# Side-chain changes in a minibinder modelled against a cupin domain

A methionine flanked by two glutamates marked the binding site on the target, a cupin type-2 domain-containing protein. The site also included strands rich in hydrophobic residues and histidines, and a tail ending in two lysines. Every structure and binding effect described here was predicted by computation rather than measured.

Target sequence: MIRHGKASDVKIEKVEMEGAKDAYIQWLIAEEHGAPNFAMRRFTVKPEGFTPYHKHPYEHEIYVLDGEGVVRIEGKDYRIEKDSFVLIPPNLMHQLVNTGDKDLIFLCLIPLKK

Starting binder, 88 residues: QKLTPDQAKMYRAMANQIAKGEGPDAANALLKAAKLKSFREGIKYVYENFTRSGDAKEALRKIAKENGLPFSDKVLDVIAKFIIRNQF

The predicted pose of the binder on its target:
């Protein structure tokens, strides 16, 4: 099944997991849409907001659409801004933090394993 | 061993989703289960290890059984979807 559209038409959901602050997610392409191998999510993190600081046995592939901040990986901060890209390898502690005064907006791809 | 404020917010949000479809008794059962450290550790394990809701649901079924928690299939489905939909 073909899935195409604009992010403005996709439901914005607040991230309710422990350790997140002012983070929002849109599921652009996912398992429910027939994606077989990976999901594409669009995140919006408000100023001073962040994703959980955690790790898991699968990777993130990230592309920053707007804003600025850091990706914290195993306690070290890597600056990110529009057009930054990041591979977060499996099993490393990680967190994205909005250190700017505008929304930090990024795409995040994760695998749909098993 | 007590819930942190962040944990409490997460489990309340999860319980609210359960209440919408499965009623307040099922939601209260979830909140009671969240007081068990072993259950919370199971939720964290599922959150960290699964990216498909079907696989997450089956893992949750095992966790519920190991903790003596009689969650229905529909409640397990709601929990699994909550975890996946809130995943980073």
């Amino acid at each position: 099944m073909i899935r195409h559209g604009k992010a403005s038409d996709v439901k914005i959901e607040k991230v309710e997991m422990e350790g997140a602050k002012d983070a929002y997610i849109q599921w652009l392409i996912a398992e429910e849409h027939g994606a077989p191998n990976f999901a594409m999510r669009r995140f919006t993190v408000k100023p001073e907001g962040f994703t959980p600081y955690h790790k898991h046995p699968y990777e993130h592939e990230i592309y920053v659409l707007d804003g600025e901040g850091v990706v914290r990986i195993e306690g070290k901060d890597y600056r990110i801004e529009k057009d930054s890209f990041v591979l977060i390898p499996p099993n490393l502690m990680h967190q994205l933090v909005n250190t700017g005064d505008k929304d930090l907006i990024f795409l995040c791809l994760i695998p749909l394993k098993k | 061993q007590k819930l942190t404020p962040d944990q409490a917010k997460m489990y309340r949000a999860m319980a609210n989703q359960i209440a919408k479809g499965e009623g307040p008794d099922a939601a209260n059962a979830l909140l009671k289960a969240a007081k068990l450290k072993s259950f919370r550790e199971g939720i964290k394990y599922v959150y960290e290890n699964f990216t498909r809701s079907g696989d997450a649901k089956e893992a949750l079924r095992k966790i519920a059984k190991e903790n003596g928690l009689p969650f229905s299939d529909k409640v397990l489905d709601v929990i699994a979807k909550f975890i996946i939909r809130n995943q980073f």

In the starting model, binder helices 1 and 5 met the target's Glu16–Met17–Glu18 loop, while the binder loop after helix 3 ran along the target's tail. Each mutant was made from and compared with the reference, the best design up to that point.

## 1. p.Ile84Met and p.Phe88Asn

With p.Ile84Met and p.Phe88Asn swapped in, the design ended up a weaker predicted binder and was set aside. Binder Ile84, in helix 5, had only grazed target Trp27, whereas the terminal Phe88 had nestled among target Phe43, Thr51, His60, His94, Leu96 and Phe106. A small amide probably suited that pocket poorly, but the mutant could not be placed reliably, and neither mutation could be blamed alone.

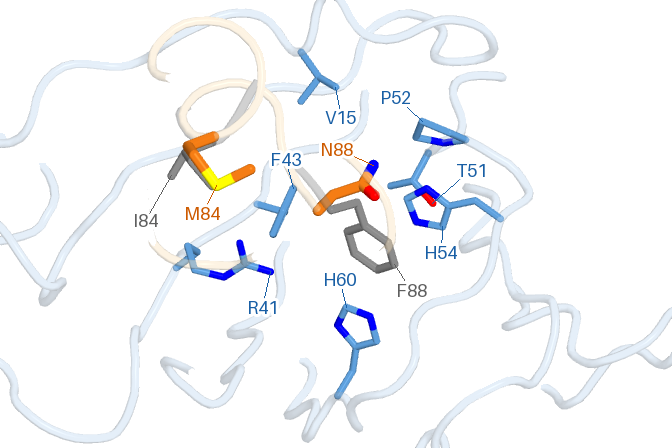
Binder p.Phe88Asn and p.Ile84Met, with old side chains gray, new ones orange and target residues, including Phe43, Thr51 and His60, blue. Here and below, any dashes link polar atoms that lie close in one sampled model; the discussion ignores those that don't recur across predictions.

## 2. p.Ala13Tyr and p.Phe50Tyr

The predicted interaction with the target benefited from p.Ala13Tyr and p.Phe50Tyr, and both were carried forward. In binder helix 1, Tyr13 lay against target Glu16, as alanine had, while loop position 50 made no lasting contact with either ring. Binder Gln7 gained a hydrogen bond to target Glu18, and binder Phe82 reached target Met17. A closer fit around that loop was plausible, although the two contributions were not separated.

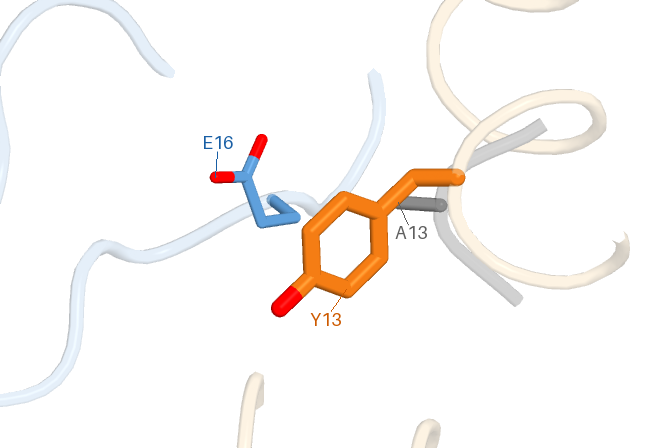
Binder p.Ala13Tyr with target Glu16.

## 3. p.Asp55Phe

The binder bearing p.Asp55Phe was predicted to stick to the target better than the reference, and replaced it. In helix 4, Asp55 had lacked a persistent partner, whereas Phe55 rested against target Lys114, probably along its hydrocarbon stem. Binder Tyr50 also met that lysine, and binder Thr51 and Arg52 formed main-chain hydrogen bonds with its backbone, suggesting that the ring helped settle the target's tail.

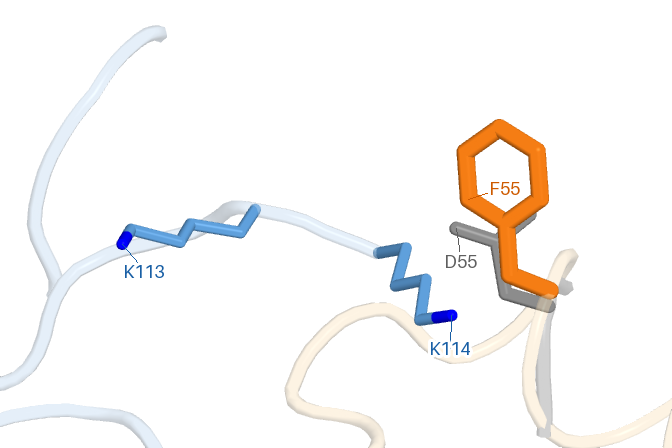
Binder p.Asp55Phe with target Lys113 and Lys114.

## 4. p.Met10Gln and p.Phe55Trp

Swapping in p.Met10Gln and p.Phe55Trp gave a much weaker predicted binder, and neither was kept. Met10, in binder helix 1, had leaned on target Met17 and Glu18. Glutamine still touched Met17 but traded the Glu18 packing for a hydrogen bond to its backbone. Binder Trp55 stayed against target Lys114. Either lost nonpolar contact at position 10 or excess bulk at 55 could have been responsible.

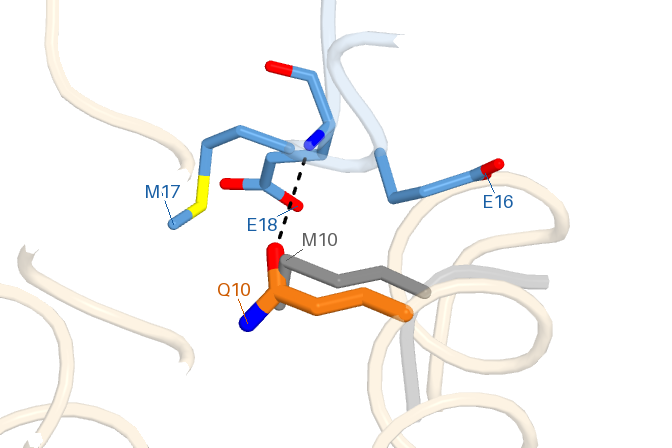
Binder p.Met10Gln with target Glu16, Met17 and Glu18.

## 5. p.Met10Phe and p.Tyr50Ile

The modelled interaction between the target and the p.Met10Phe, p.Tyr50Ile mutant suffered greatly, so the reference stood. Binder Met10 had contacted target Met17 and Glu18, and binder Tyr50 had touched target Lys114. No dependable arrangement emerged for the mutant. A rigid ring may have fitted less well than flexible methionine, or branched isoleucine may have disturbed the binder loop.

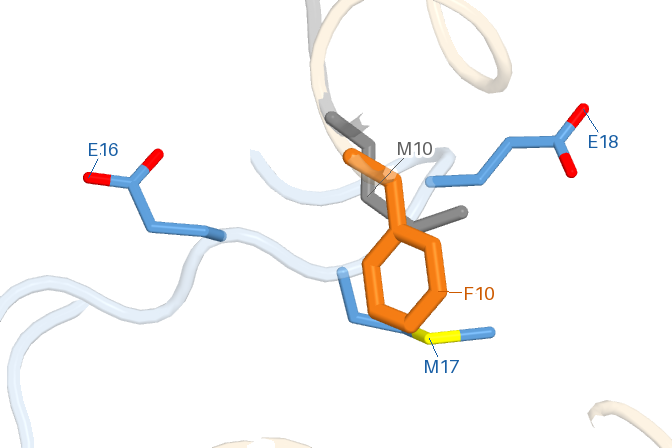
Binder p.Met10Phe with target Glu16, Met17 and Glu18.

## 6. p.Arg52Ser

The binder bearing p.Arg52Ser was predicted to hold the target far less well than the reference and was discarded. From the binder loop, Arg52 had formed a salt bridge with target Glu31, lain along Leu112 to Lys114 and bonded to the Lys114 backbone. Serine offered only a hydrogen bond to Glu31, and binder Tyr50 lost target Lys114. This single mutation suggested that arginine's reach and charge tied together two parts of the site.

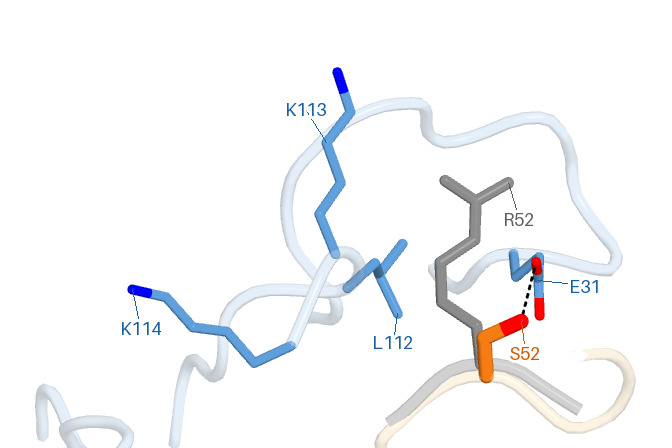
Binder p.Arg52Ser with target Glu31, Leu112, Lys113 and Lys114.

## 7. p.Tyr13Phe and p.Glu48Thr

With p.Tyr13Phe and p.Glu48Thr swapped in, the design was expected to bind much like the reference, which was retained. Binder Phe13 preserved the contact with target Glu16, so the tyrosine hydroxyl appeared dispensable. In helix 3, Thr48 settled against target His56, which glutamate had only skimmed. Binder Phe88 gained target Cys108 while binder Phe82 lost target Met17, with no evident net effect.

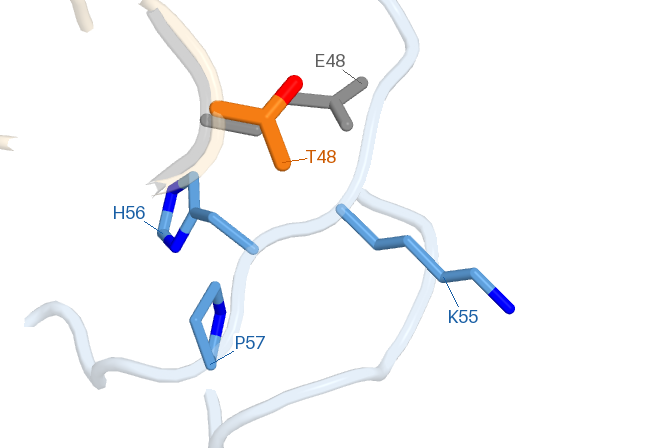
Binder p.Glu48Thr with target Lys55, His56 and Pro57.

## 8. p.Lys9Gln and p.Asn86Asp

With p.Lys9Gln and p.Asn86Asp, the computed interaction suffered severely, and both were dropped. Binder Lys9, in helix 1, had sat near the similarly charged target Lys14. Binder Asn86, in helix 5, had touched target Glu16 and Met17 and hydrogen-bonded to the Glu16 backbone. Aspartate lacks the amide's hydrogen-bond donor and might have repelled Glu16, but the mutant's placement was too uncertain to confirm this.

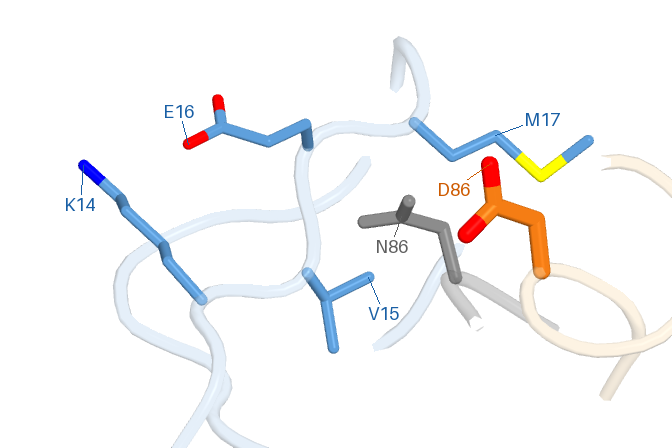
Binder p.Asn86Asp with target Lys14, Val15, Glu16 and Met17.

## 9. p.Glu48His and p.Ser53Lys

The binder bearing p.Glu48His and p.Ser53Lys was predicted to stick better and became the reference. His48 rested on target His54, whereas glutamate had merely brushed the neighbouring loop residues. In helix 4, Lys53 scarcely reached target Glu31, losing the hydrogen bond made by serine's backbone. Binder Gln87 gained a hydrogen bond to target Tyr58. The new contacts or added positive charge near Glu31 may have helped.

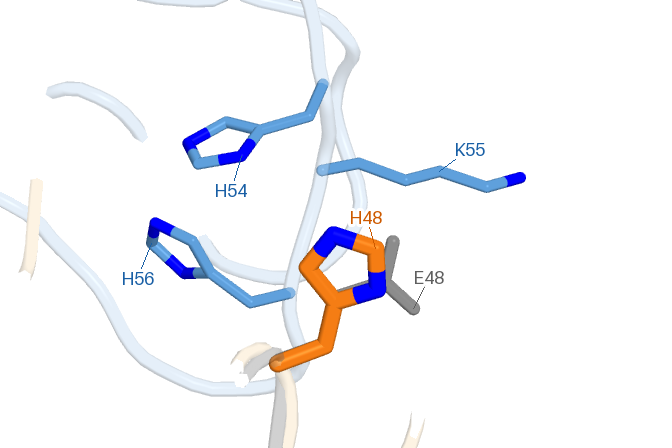
Binder p.Glu48His with target His54, Lys55 and His56.

## 10. p.Lys9Ile and p.Lys53Ile

Introducing p.Lys9Ile and p.Lys53Ile left a weaker predicted binder, which was not kept. Binder Ile9 removed the positive charge near target Lys14 but found no regular partner, and Ile53 restored a backbone hydrogen bond to target Glu31. These seemingly favorable changes did not explain the decline.

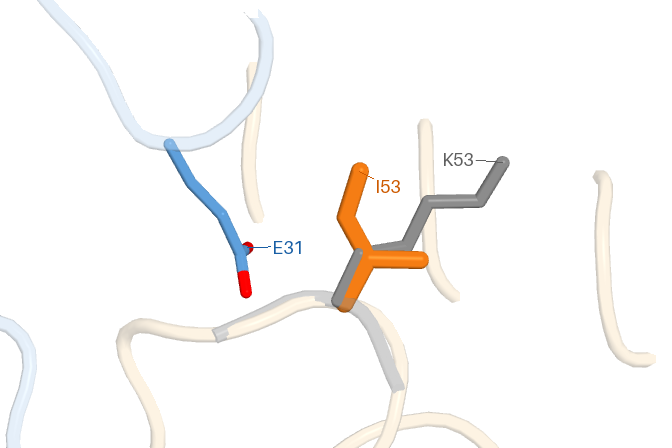
Binder p.Lys53Ile with target Glu31.

## 11. p.Tyr13His and p.Arg52Trp

The predicted interaction between the target and the p.Tyr13His, p.Arg52Trp mutant suffered heavily, leaving the reference unchanged. Binder His13 stayed on target Glu16 and added a hydrogen bond. Trp52 touched target Glu31, Leu112 and Lys114, but a hydrogen bond replaced the Glu31 salt bridge, and the binder loop's backbone bonds to Lys114 vanished. Binder Tyr50 and Phe82 also lost contacts. Bulk apparently could not replace arginine, although His13 may have contributed.

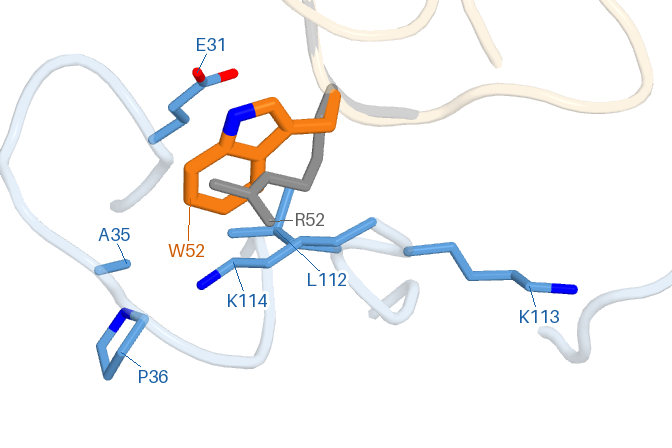
Binder p.Arg52Trp with target residues including Glu31, Leu112 and Lys114.

## 12. p.Tyr13Ser and p.Phe88Gln

The binder bearing p.Tyr13Ser and p.Phe88Gln was expected to stick less well than the reference and was set aside. Ser13 still met target Glu16. Gln88 retained target Phe43 and Thr51 but left His94, Leu96 and Phe106 for Val15, Pro52 and His54. Binder Tyr47 and His48 gained hydrogen bonds, while Met10 and Phe82 lost some packing. The polar gains seemingly failed to repay the loss of the two rings.

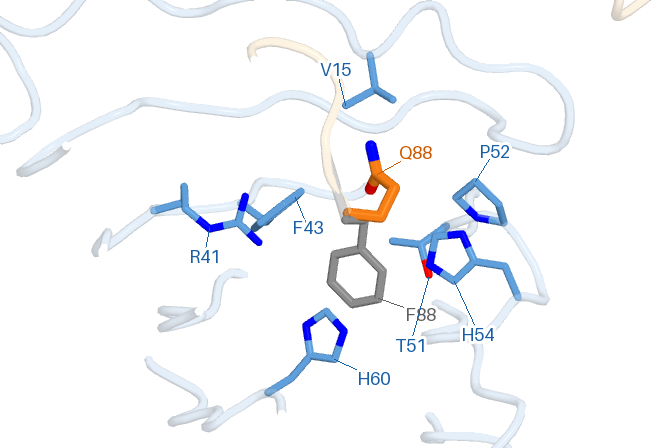
Binder p.Phe88Gln with target residues including Val15, Phe43, His54 and His60.

## 13. p.Arg52Leu and p.Phe88Gln

Swapping in p.Arg52Leu and p.Phe88Gln produced a far weaker predicted binder, and neither was retained. Binder Leu52 touched the same target residues as arginine but lacked the Glu31 salt bridge and the Lys114 backbone bond. Binder Gln88 again missed target Leu96 and Phe106, and now Phe43 too. The steeper fall than in mutant 12 suggested that packing alone was insufficient at position 52.

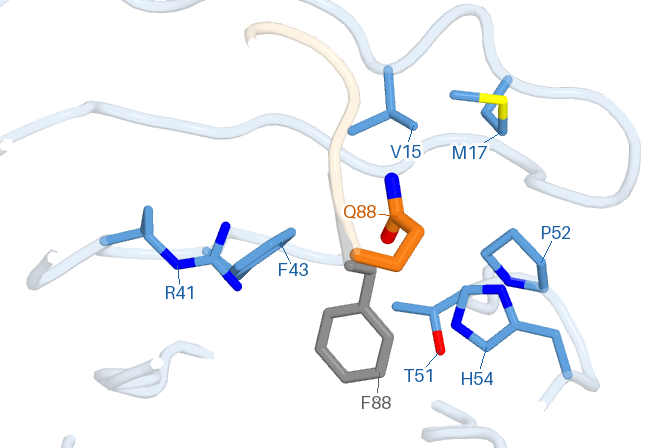
Binder p.Phe88Gln with target residues including Val15, Pro52 and His54.

## 14. p.Phe82His and p.Gln87Ile

With p.Phe82His and p.Gln87Ile, the modelled interaction suffered greatly, and the reference stood. In binder helix 5, Phe82 had covered target Glu16 and Met17, whereas histidine only grazed Glu16. Near the binder's end, Ile87 kept the backbone bond to target Arg41 but exchanged the Trp27 contact and Tyr58 hydrogen bond for contact with Ile110. Either change in polarity could have been costly.

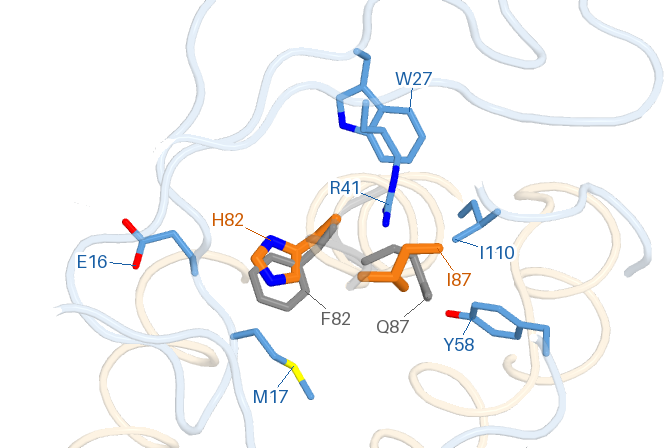
Binder p.Gln87Ile and p.Phe82His with target Glu16, Met17, Trp27, Arg41, Tyr58 and Ile110.

## 15. p.His48Gln

The binder bearing p.His48Gln was predicted to stick about as well as the reference, which kept its histidine. Glutamine gave up target His54 and only skimmed Lys55 to Tyr58. The His54 contact therefore seemed to matter little, hinting that binder Lys53 or removal of the Glu48 charge had helped mutant 9.

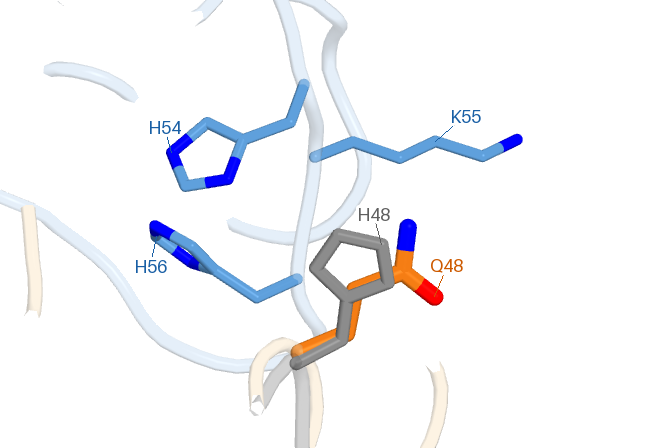
Binder p.His48Gln with target His54, Lys55 and His56.

## 16. p.Ile84Leu

With p.Ile84Leu swapped in, the design ended up a weaker predicted binder and was dropped. Both isomers made only marginal contact with target Trp27, and binder Thr51 gained target Leu112, so the contacts did not account for the loss. Isoleucine's branching may have better suited the binder's own packing around helix 5.

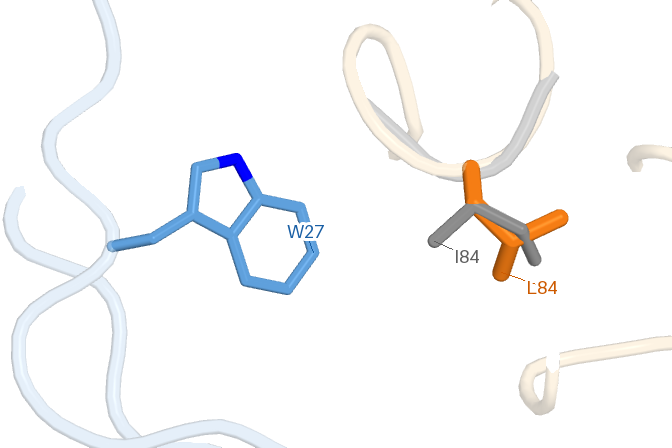
Binder p.Ile84Leu with target Trp27.

## 17. p.Tyr47Asn and p.Arg52Asp

The computed interaction between the target and the p.Tyr47Asn, p.Arg52Asp mutant suffered severely, and neither mutation was kept. Binder Tyr47, in helix 3, had spanned target Met17 and His54, while Arg52 had paired with target Glu31. No trustworthy complex was obtained. Repulsion between Asp52 and Glu31 was a plausible cause, possibly compounded by loss of the tyrosine ring.

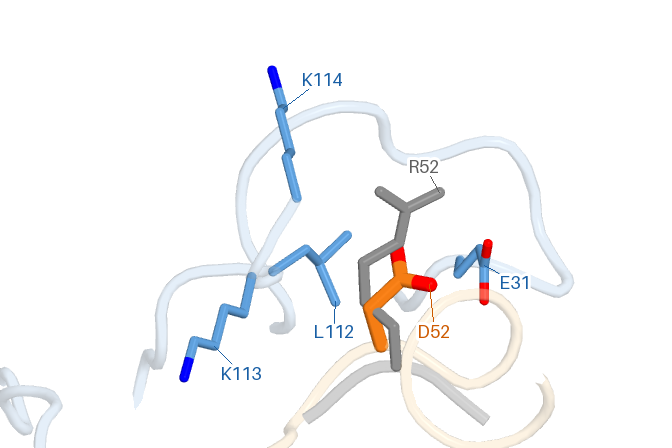
Binder p.Arg52Asp with target Glu31, Leu112, Lys113 and Lys114.

## 18. p.Tyr47Phe and p.Phe55Tyr

The binder bearing p.Tyr47Phe and p.Phe55Tyr was predicted to hold less well than the reference and was not adopted. Phe47 kept target Met17 but lost His54, while Tyr55 remained on target Lys114. Binder Phe82 and Asn86 parted from Met17, and Gln87 lost its hydrogen bond to target Tyr58. Removing one hydroxyl or adding the other may have shifted the fit.

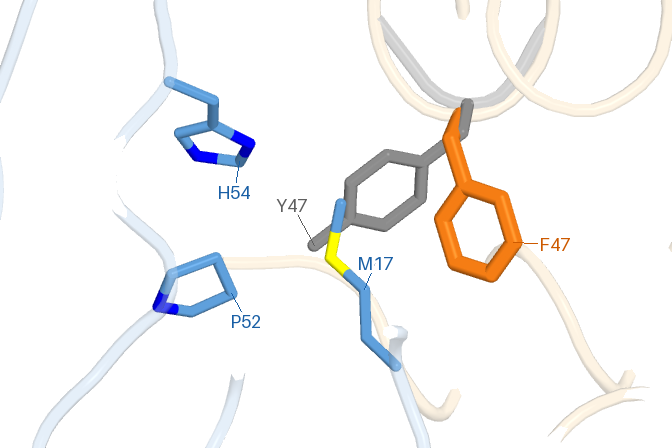
Binder p.Tyr47Phe with target Met17, Pro52 and His54.

## The resulting design and the target's preferences

Mutant 9 was the best design overall and was predicted to bind far better than the start. It carried p.Ala13Tyr, p.Glu48His, p.Phe50Tyr, p.Ser53Lys and p.Asp55Phe.

Final sequence: QKLTPDQAKMYRYMANQIAKGEGPDAANALLKAAKLKSFREGIKYVYHNYTRKGFAKEALRKIAKENGLPFSDKVLDVIAKFIIRNQF

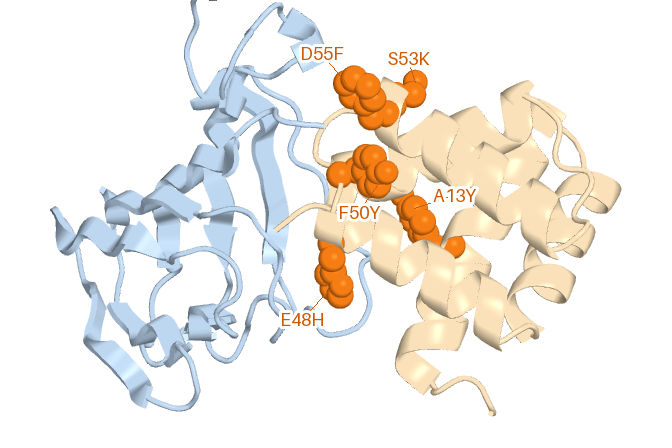
The whole final complex, with the target pale blue, the binder pale orange and side chains differing from the start as orange spheres.

The predictions most clearly favored arginine at binder position 52, linking target Glu31 to the tail, and phenylalanine at 55, against target Lys114. Single mutations supported both, as well as isoleucine over leucine at 84.

Paired mutations gave less direct support to binder Phe88 in the hydrophobic, histidine-lined pocket, and to Met10, Tyr47 and Phe82 around target Met17. They also favored the amides of binder Asn86 and Gln87, bonded to the target's Glu16 backbone and Tyr58, respectively. Binder position 13 appeared to accept tyrosine or phenylalanine, and position 48 accepted histidine or glutamine.

The predictions argued against removing the positive charge at binder position 52 or making position 88 polar. More tentatively, they disfavored an acid at 86, a larger ring at 55 and replacement of the side chains surrounding target Met17.